# Reviewing a minibinder against a GatB/YqeY domain protein

A surface that mixes positive charge with greasy side chains sets a binder two tasks: to cover the nonpolar parts and to accommodate the charges right beside them. This site on a GatB/YqeY domain-containing protein from Erysipelotrichaceae is such a surface, mostly helical, with methionine, leucine and isoleucine scattered among lysines and an arginine. Every structure and binding outcome here comes from computation, and none has been measured.

Target sequence: MSFLDTLRKDKMEALKNKDTVKNGVCSLLISAIALKEKEGHAELSDDEAMSYVQKELKQTKEALSLTPADRMDLIEETKRKIEILEAYLPKQMSADELRAAILEILEEKQLERSNKSKGILIKETLARYPGKTDGKAVNQALAQLLK

Starting binder, 65 residues: QESEDEYEELLEALIKDHKEKFKKILRKRTRRNRREIRIAFIEFLEEAAKMFALLIEEFLEARKQ

In silico complex, binder last:
């Protein structure tokens, strides 16, 4: 069963439970992923689909940080969206795990441990660990390695 | 163990959800070019078909049990 099928089943359960917040999250993800599958004429892998969940999570966390502190209704709703999105993601990689992964990529591709390799390392790490990390975390781990 | 009443309620919720999506596409039609609106309607119809097919499959599976 594809991740998109999982989202559709979760949307059905959200409708049954009258969970409007979860229905909205599921609907947004379904729309984004289904559009990508249509454009590519192929079903997305679970790893590719997880990247859309991670993107939505990032945007939702940004929205939370911009929400006025006196709007508790919006704060609570946005926190609920974050919880729903996080439940779809695998366990996040630690800074130590990221540094080890980057060092493995450096060795495999015989890249210099320098800023010249930064773009390749970021792209390759994100491609290998979809949904388990994000660009901010990879950049932070990389900055420590390239000192 | 699902009753026919639960299925009717879920069917009504799914219809309502898609009605709201359809209304959003109609509002977009007054502000967007025709190509974008046609694509949006096609995408709407395809997803609606998948969701209603899922409901039918769940109904048929429940009847086997």
């Amino acid at each position: 069963m594809s991740f998109l099928d999982t989202l559709r089943k979760d949307k059905m359960e959200a409708l049954k439970n009258k969970d409007t917040v979860k229905n909205g999250v599921c609907s947004l993800l379904i729309s984004a992923i289904a559009l990508k599958e249509k454009e590519g004429h192929a079903e997305l892998s679970d790893d590719e689909a997880m990247s859309y969940v991670q993107k939505e999570l990032k945007q939702t966390k940004e929205a939370l940080s911009l929400t006025p502190a006196d709007r508790m209704d919006l704060i609570e709703e946005t926190k609920r969206k974050i919880e729903i999105l996080e439940a779809y993601l695998p366990k996040q990689m630690s800074a130590d795990e990221l540094r080890a992964a980057i060092l493995e990529i450096l060795e495999e591709k015989q890249l210099e441990r320098s800023n010249k390799s930064k773009g390749i390392l970021i792209k390759e790490t994100l491609a290998r660990y979809p949904g388990k990390t994000d660009g901010k975390a990879v950049n932070q781990a990389l900055a420590q390695l390239l000192k | 163990q699902e009753s026919e009443d639960e299925y009717e309620e879920l069917l009504e919720a799914l219809i309502k959800d898609h009605k709201e999506k359809f209304k959003k596409i109609l509002r977009k039609r007054t502000r967007r070019n025709r190509r974008e609106i046609r694509i949006a309607f096609i995408e709407f119809l395809e997803e609606a078909a998948k969701m209603f097919a899922l409901l039918i499959e769940e109904f048929l599976e429940a009847r086997k049990q």

The binder meets the site with two helices. From helix 1, L10 and L14 rest on target M12, while E9 and D17 form salt bridges with target K18 and K11. From helix 2, M51, L54 and L55 also gather around target M12, while E46 and E47 pair with target K38 and R8.

Each design makes its swaps in the baseline, the best design up to that point, and is judged against it.

## K50D and E58I

The predicted takeaway for K50D with E58I is that binding deteriorates sharply. In the baseline, binder K50 lies along target R8 despite their like charges, and binder E58 grazes target M12. Aspartate looks a natural partner for arginine, and isoleucine for methionine, yet the variant cannot be placed reliably on the target. Aspartate may be too short to replace the lysine's contact, but either swap could be responsible.

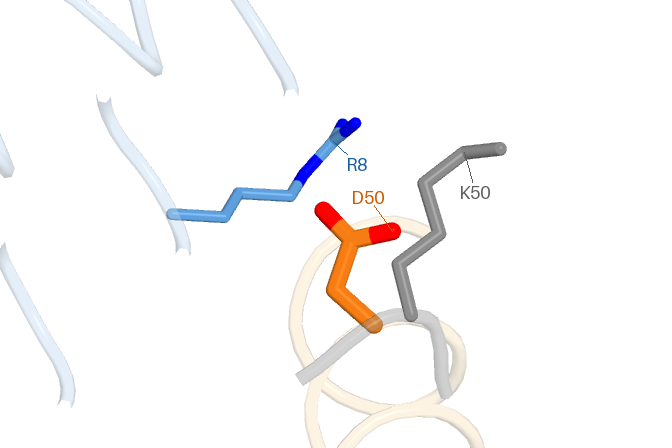
K50D beside target R8, with the variant laid onto the earlier design's pose and, as in all close-ups, the old side chain gray, the new one orange and target residues blue. These views use one predicted model apiece and draw its polar contacts as dashes; the text follows the consensus of the predictions, so the two can differ.

## E47R and L54I

Predicted affinity after E47R and L54I stands far below the baseline's, and no dependable complex emerges. Binder E47 normally pairs with target R8 and touches I30, so an arginine there would turn attraction into repulsion. Binder L54 covers target R8, K9 and M12, and the branched isoleucine may fit them differently. Charge reversal is the more obvious suspect.

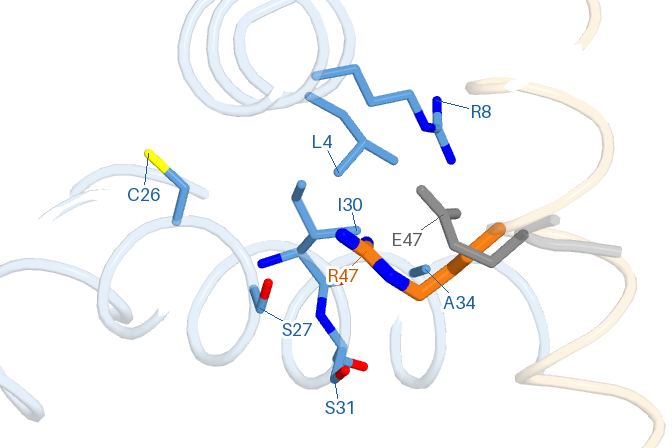
E47R laid onto the earlier design's pose, with target residues including R8, I30 and A34.

## E43Y and E46W

The binder bearing E43Y and E46W is expected to stick far worse than the baseline. Binder E43 only brushes target L35 and K38, whereas E46 forms a salt bridge with K38. Two aromatic rings remove both acids from this lysine's neighborhood and add considerable bulk. Either effect could explain why the variant finds no settled position.

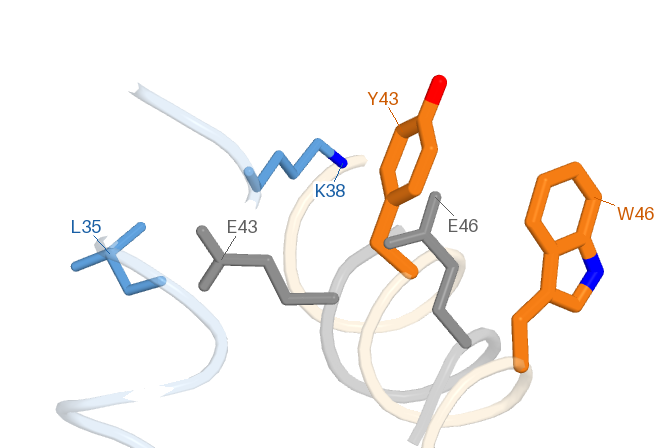
E43Y and E46W laid onto the earlier design's pose, with target L35 and K38.

## D17G and I42F

With D17G and I42F in place, the binder is predicted to hold the target much less well, and its placement becomes uncertain. Binder D17 bridges to target K11, hydrogen-bonds to N23 and touches L15. Glycine can do none of this and also tends to loosen a helix. Since binder I42 has no consistent target contact, losing the aspartate is the likelier cause.

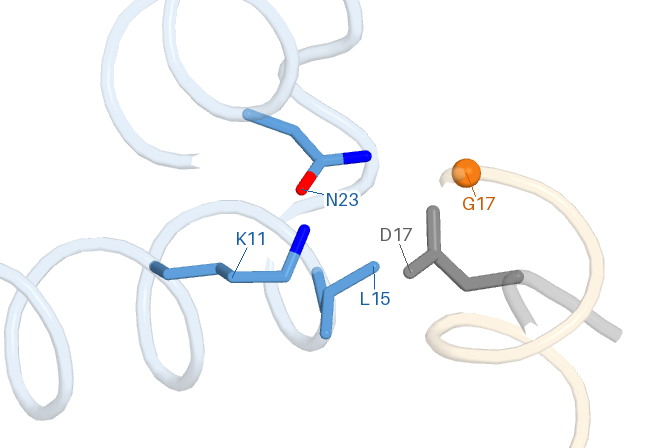
D17G with target K11, L15 and N23.

## K50Y and L54Y

Assuming the binder acquires K50Y and L54Y, the modelled complex is far less stable. Both original side chains lie against target R8, with L54 also reaching K9 and M12. Tyrosine can stack on arginine, but two rigid rings a helical turn apart may crowd this spot. The variant has no trustworthy pose in which to check that idea.

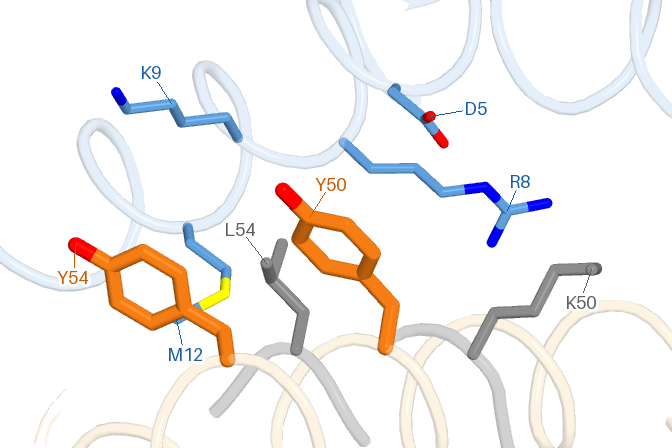
K50Y and L54Y with target D5, R8, K9 and M12.

## L10V and E58W

The computed binding call for L10V with E58W is a gain, and this design becomes the baseline. Binder V10 keeps the leucine's contacts with target L15 and K16 but no longer reaches M12. Where E58 only skimmed target M12, W58 lies against K16, whose long carbon chain suits an indole ring.

The interface also shifts. Binder L14 picks up target L15, and I39 meets target K38. Binder K21 trades its proximity to target K11 for a hydrogen bond to S31, while M51 loses target M12 and L54 loses target K9. Tryptophan is a plausible source of the gain, though the swaps are not separated.

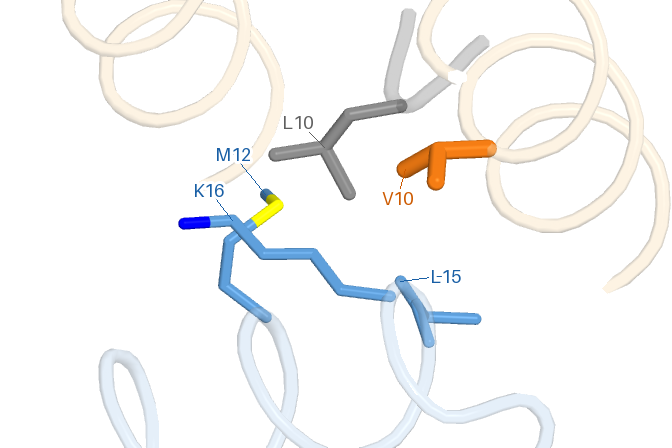
L10V with target M12, L15 and K16.

## A40R and L55Y

For A40R with L55Y, the takeaway is that predicted binding improves, so both are carried forward. Binder A40 hardly reaches target L35, but the longer arginine settles against it, presumably through its nonpolar stem. Binder Y55 keeps the leucine's contact with target M12 and offers a ring, a common partner for methionine sulfur. Binder M51 and L54 also gain contact with M12. Better enclosure of the methionine and the added reach to L35 may both contribute.

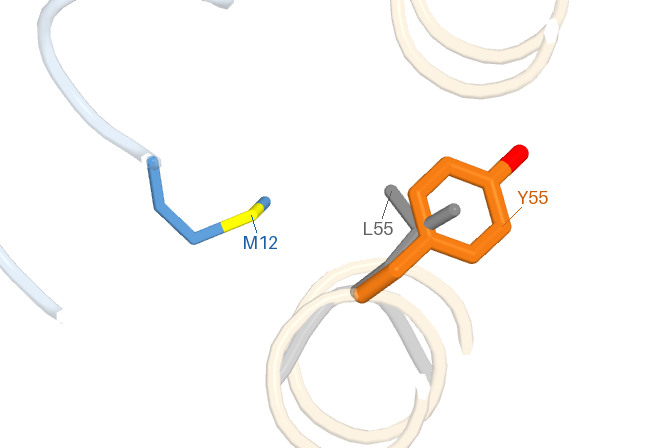
L55Y with target M12.

## E6P and K50G

Affinity after E6P and K50G is predicted to fall below the baseline's. Binder P6 gives up the glutamate's faint contact with target K16, and G50 leaves target R8 altogether. Binder E43 also slips off target L35. Removing the like charge beside R8 brings no net benefit here, perhaps because the lysine's close fit goes with it. Proline and glycine are also poor helix formers, which offers another explanation.

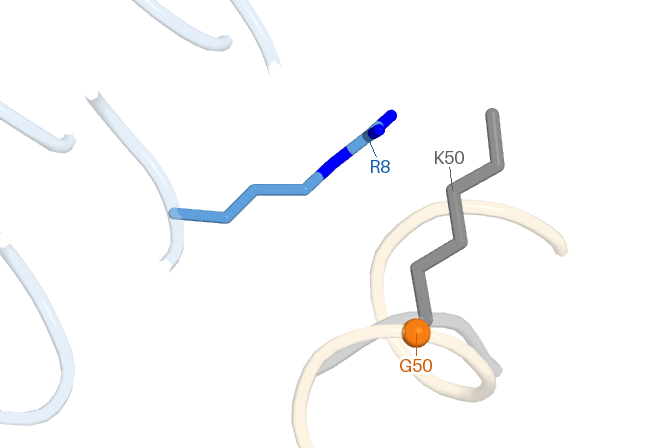
K50G with target R8.

## V10L and E43V

The binder bearing V10L and E43V sticks better than the baseline in the prediction and takes its place. Restored L10 again spans target M12, L15 and K16. Binder V43 touches target A34, L35 and K38, just as E43 does in the outgoing baseline, but presents a nonpolar surface that should suit the alanine and leucine.

Binder L14 moves from target L15 to M12, W58 moves from target K16 to M12, and D17 regains its contact with target L15. The gain may therefore reflect fuller coverage of M12, a better match at position 43, or both.

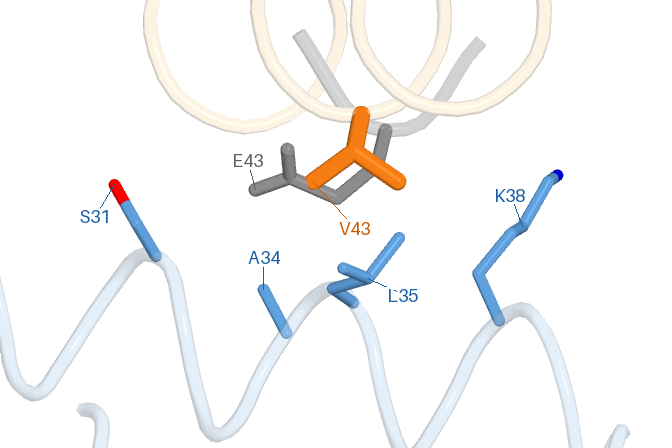
E43V with target S31, A34, L35 and K38.

## E8G and I42D

With E8G and I42D in place, the binder is expected to bind about the same, and the baseline stays. Binder position 8 makes no lasting target contact with either side chain. Binder D42, like the isoleucine, only grazes target K38. An acid near a lysine evidently does not guarantee a salt bridge, and both positions appear peripheral.

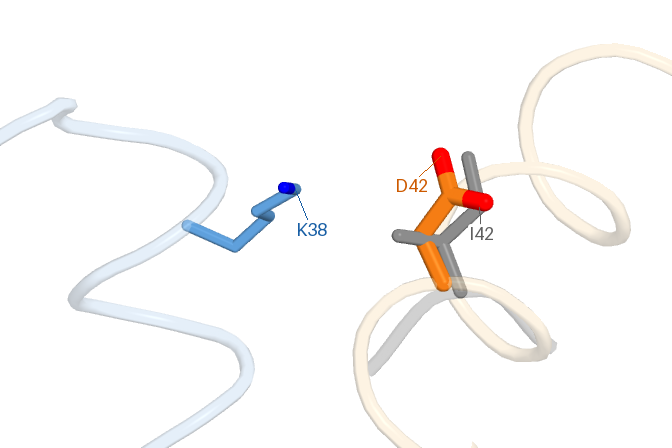
I42D with target K38.

## I42Q and L54F

Should the binder take on I42Q and L54F, the complex is predicted to be much less stable. Binder Q42 remains at the fringe of target K38. The larger change is at binder position 54, where leucine covers target R8, K9 and M12 but phenylalanine retains only R8. Binder W58 picks up target K16, which does not rescue the design. Given that position 42 tolerates aspartate, a poorly fitting ring at 54 is the likelier cause.

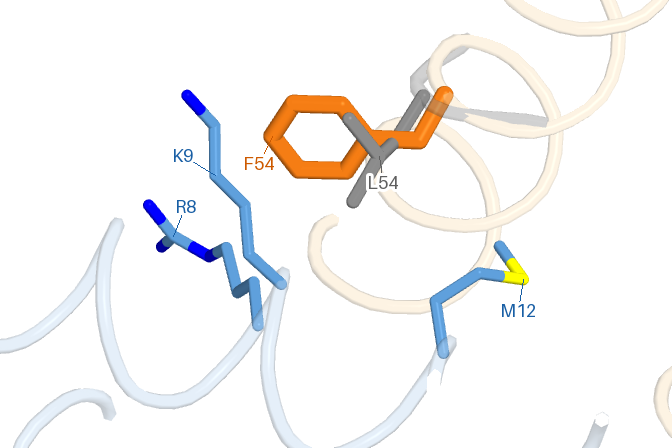
L54F with target R8, K9 and M12.

## E46D and F52I

The computed call for E46D with F52I is essentially no change, and neither swap is kept. Binder D46 preserves the salt bridge to target K38 despite its shorter reach, probably because the lysine is flexible enough to follow. Binder position 52 has no regular contact with the target before or after.

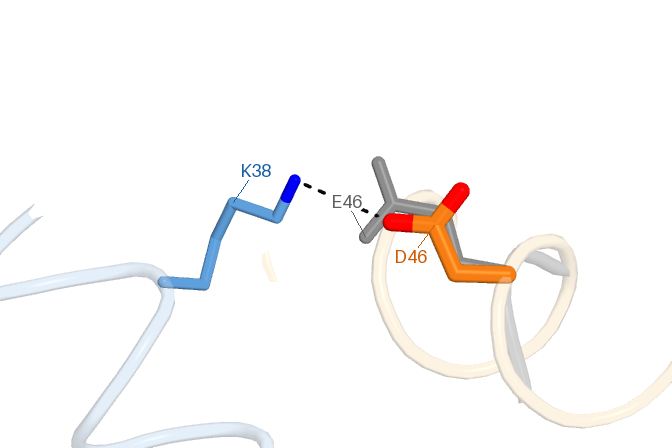
E46D with target K38.

## E9D and E47T

The prediction for E9D with E47T is that binding deteriorates severely, leaving no credible pose. Binder E9 pairs with target K18, and aspartate keeps that charge on a shorter arm. Binder E47 pairs with target R8 while lying against I30 and A34, and threonine offers neither its charge nor its length. The second swap is chemically more drastic, but the first cannot be cleared.

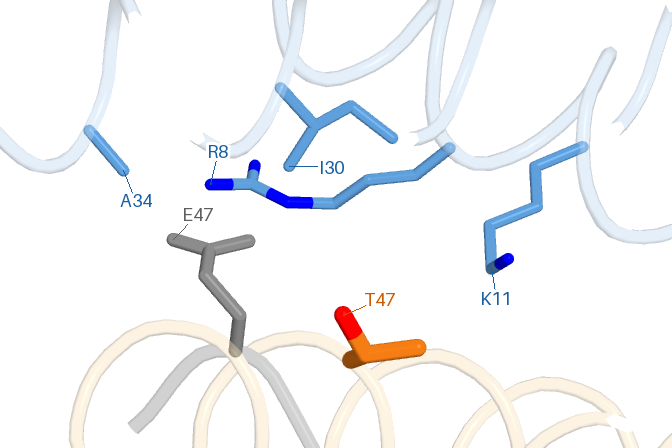
E47T laid onto the earlier design's pose, with target R8, K11, I30 and A34.

## V43A and E46D

Modelled affinity after V43A and E46D stands roughly level with that of the baseline, which is retained. Binder A43 keeps target A34 and K38 but loses the valine's contact with L35. Binder D46 again bridges to target K38 and now also nestles against it. Either the L35 contact is dispensable or the closer aspartate offsets its loss.

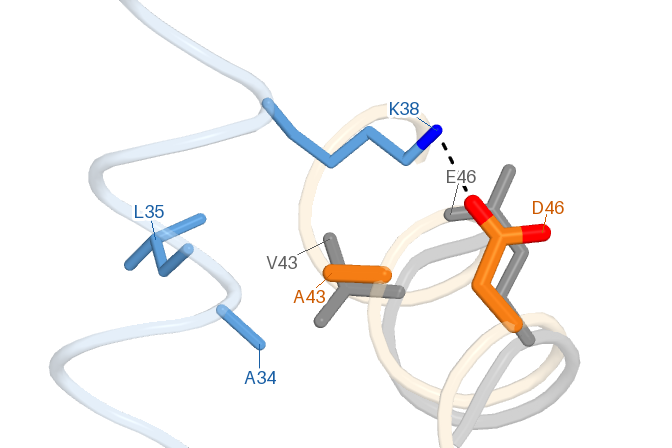
V43A and E46D with target A34, L35 and K38.

## L14E and H18T

The binder bearing L14E and H18T is predicted to stick far more weakly than the baseline, with no well-defined position on the target. Binder L14 rests on target M12, while H18 makes only glancing contact with target K11. Glutamate may seem suited to a basic site, but here it would put a charge against methionine. The cost of shielding that charge from water probably outweighs the histidine's loss.

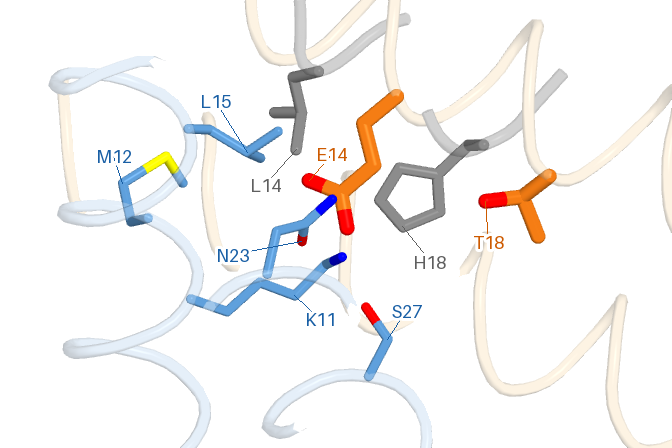
L14E and H18T laid onto the earlier design's pose, with target residues including K11, M12 and L15.

## E9S and L14R

With E9S and L14R in place, computed binding is far poorer, and the complex cannot be modelled with confidence. Serine at binder position 9 cannot form the salt bridge to target K18. Arginine at 14 replaces the leucine on target M12 and brings positive charge toward target R8 and K11. Both charges have now fared badly at 14, consistent with a nonpolar role, though each comes with a second swap.

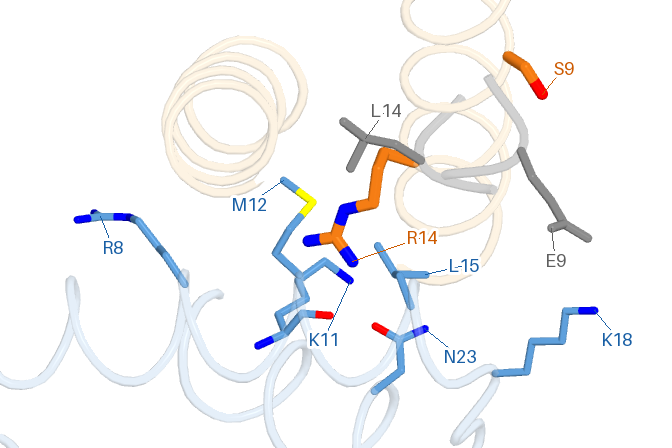
E9S and L14R laid onto the earlier design's pose, with target residues including K11, M12 and K18.

## L14F and E47Y

Assuming the binder acquires L14F and E47Y, the expected complex is far less stable and its geometry unresolved. Phenylalanine keeps binder position 14 nonpolar beside target M12, but may be too bulky. Tyrosine at 47 forfeits the salt bridge to target R8. Loss of that acid is the common thread with the arginine and threonine variants, so this result does not establish that position 14 rejects a ring.

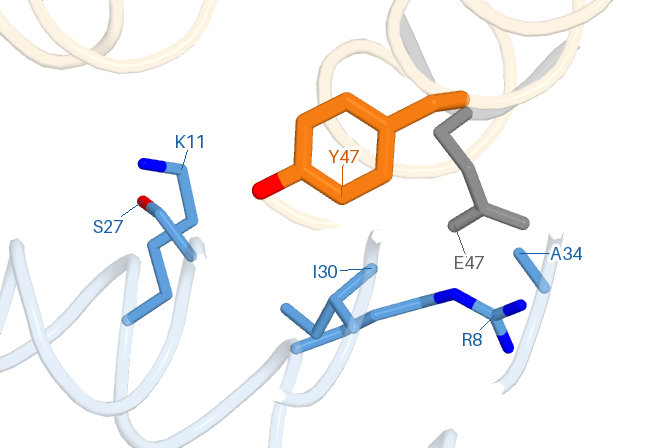
E47Y laid onto the earlier design's pose, with target residues including R8, I30 and A34.

## E9A and Y55E

The predicted call for E9A with Y55E is a large loss. Binder A9 no longer engages the target, so the salt bridge to K18 disappears. Binder E55 still touches target M12, but with a charged side chain in place of a ring, showing that a contact can persist while its chemistry changes. Binder W58 also leaves target E13 and gains K16. Both swaps plausibly carry a cost.

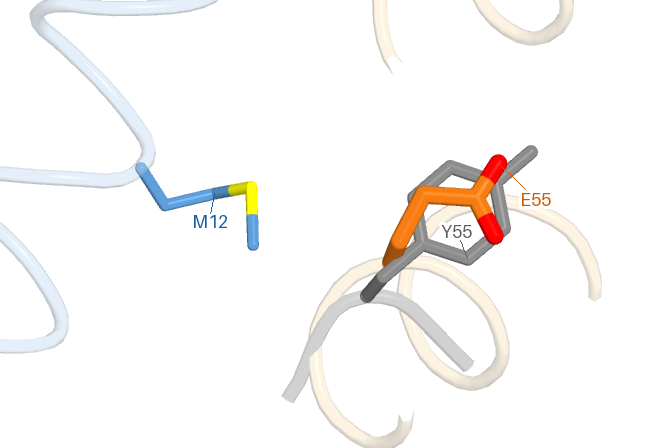
Y55E with target M12.

## A13Q and K50M

The takeaway for A13Q with K50M is a steep drop in predicted binding, with no reliable placement. Binder A13 sits at the edge of target L15, where glutamine might be too large. Methionine at binder position 50 keeps a long side chain and removes the like charge beside target R8, which ought to be favorable. The baseline's contacts do not settle why the pair fares so poorly.

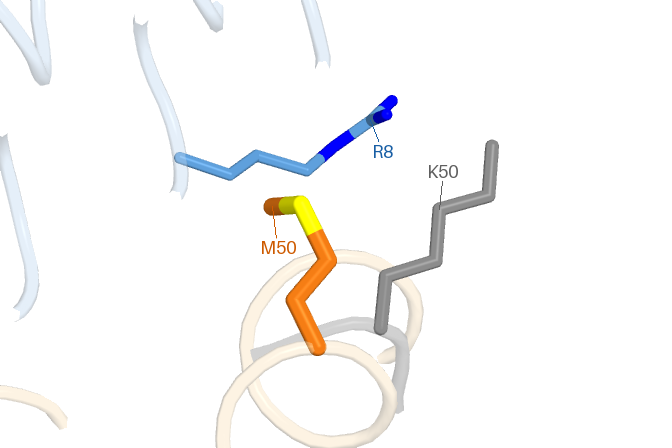
K50M laid onto the earlier design's pose, with target R8.

## The resulting binder

The best design overall is the one produced by V10L and E43V. It differs from the start by A40R, E43V, L55Y and E58W, since position 10 has returned to leucine. Its predicted binding is far better than the starting binder's, and its modelled interface is confident.

Final sequence: QESEDEYEELLEALIKDHKEKFKKILRKRTRRNRREIRIRFIVFLEEAAKMFALYIEWFLEARKQ

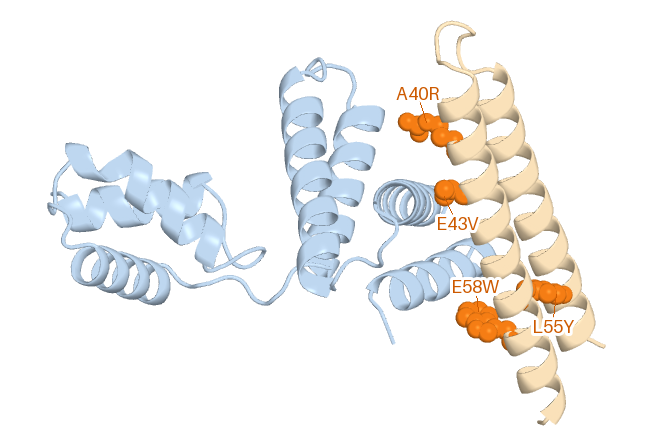
The whole final complex, with the target pale blue, the binder pale orange and side chains that differ from the start as orange spheres.

## What this target wants from a binder

The predictions favor a nonpolar enclosure around target M12, built from binder L10, L14, M51, L54, Y55 and W58. Aromatic rings at 55 and 58 accompany gains, whereas leucine fares best at 14 and 54. A second patch, around target A34 and L35, suits valine or alanine at binder position 43 and the long stem of R40.

Around these patches, the predictions favor acids matched to particular target charges: binder E9 to K18, D17 to K11, E47 to R8, and either glutamate or aspartate at 46 to K38. Binder K50 is worth keeping despite its like charge with target R8, because every design that replaces it fares worse. Binder positions 8, 42 and 52 show some tolerance.

The predicted liabilities are removing those acids, introducing charge at 14 or 55, placing a ring at 54, and substituting glycine at a contact position. Because all swaps come in pairs, these preferences are inferences, best supported where several designs agree.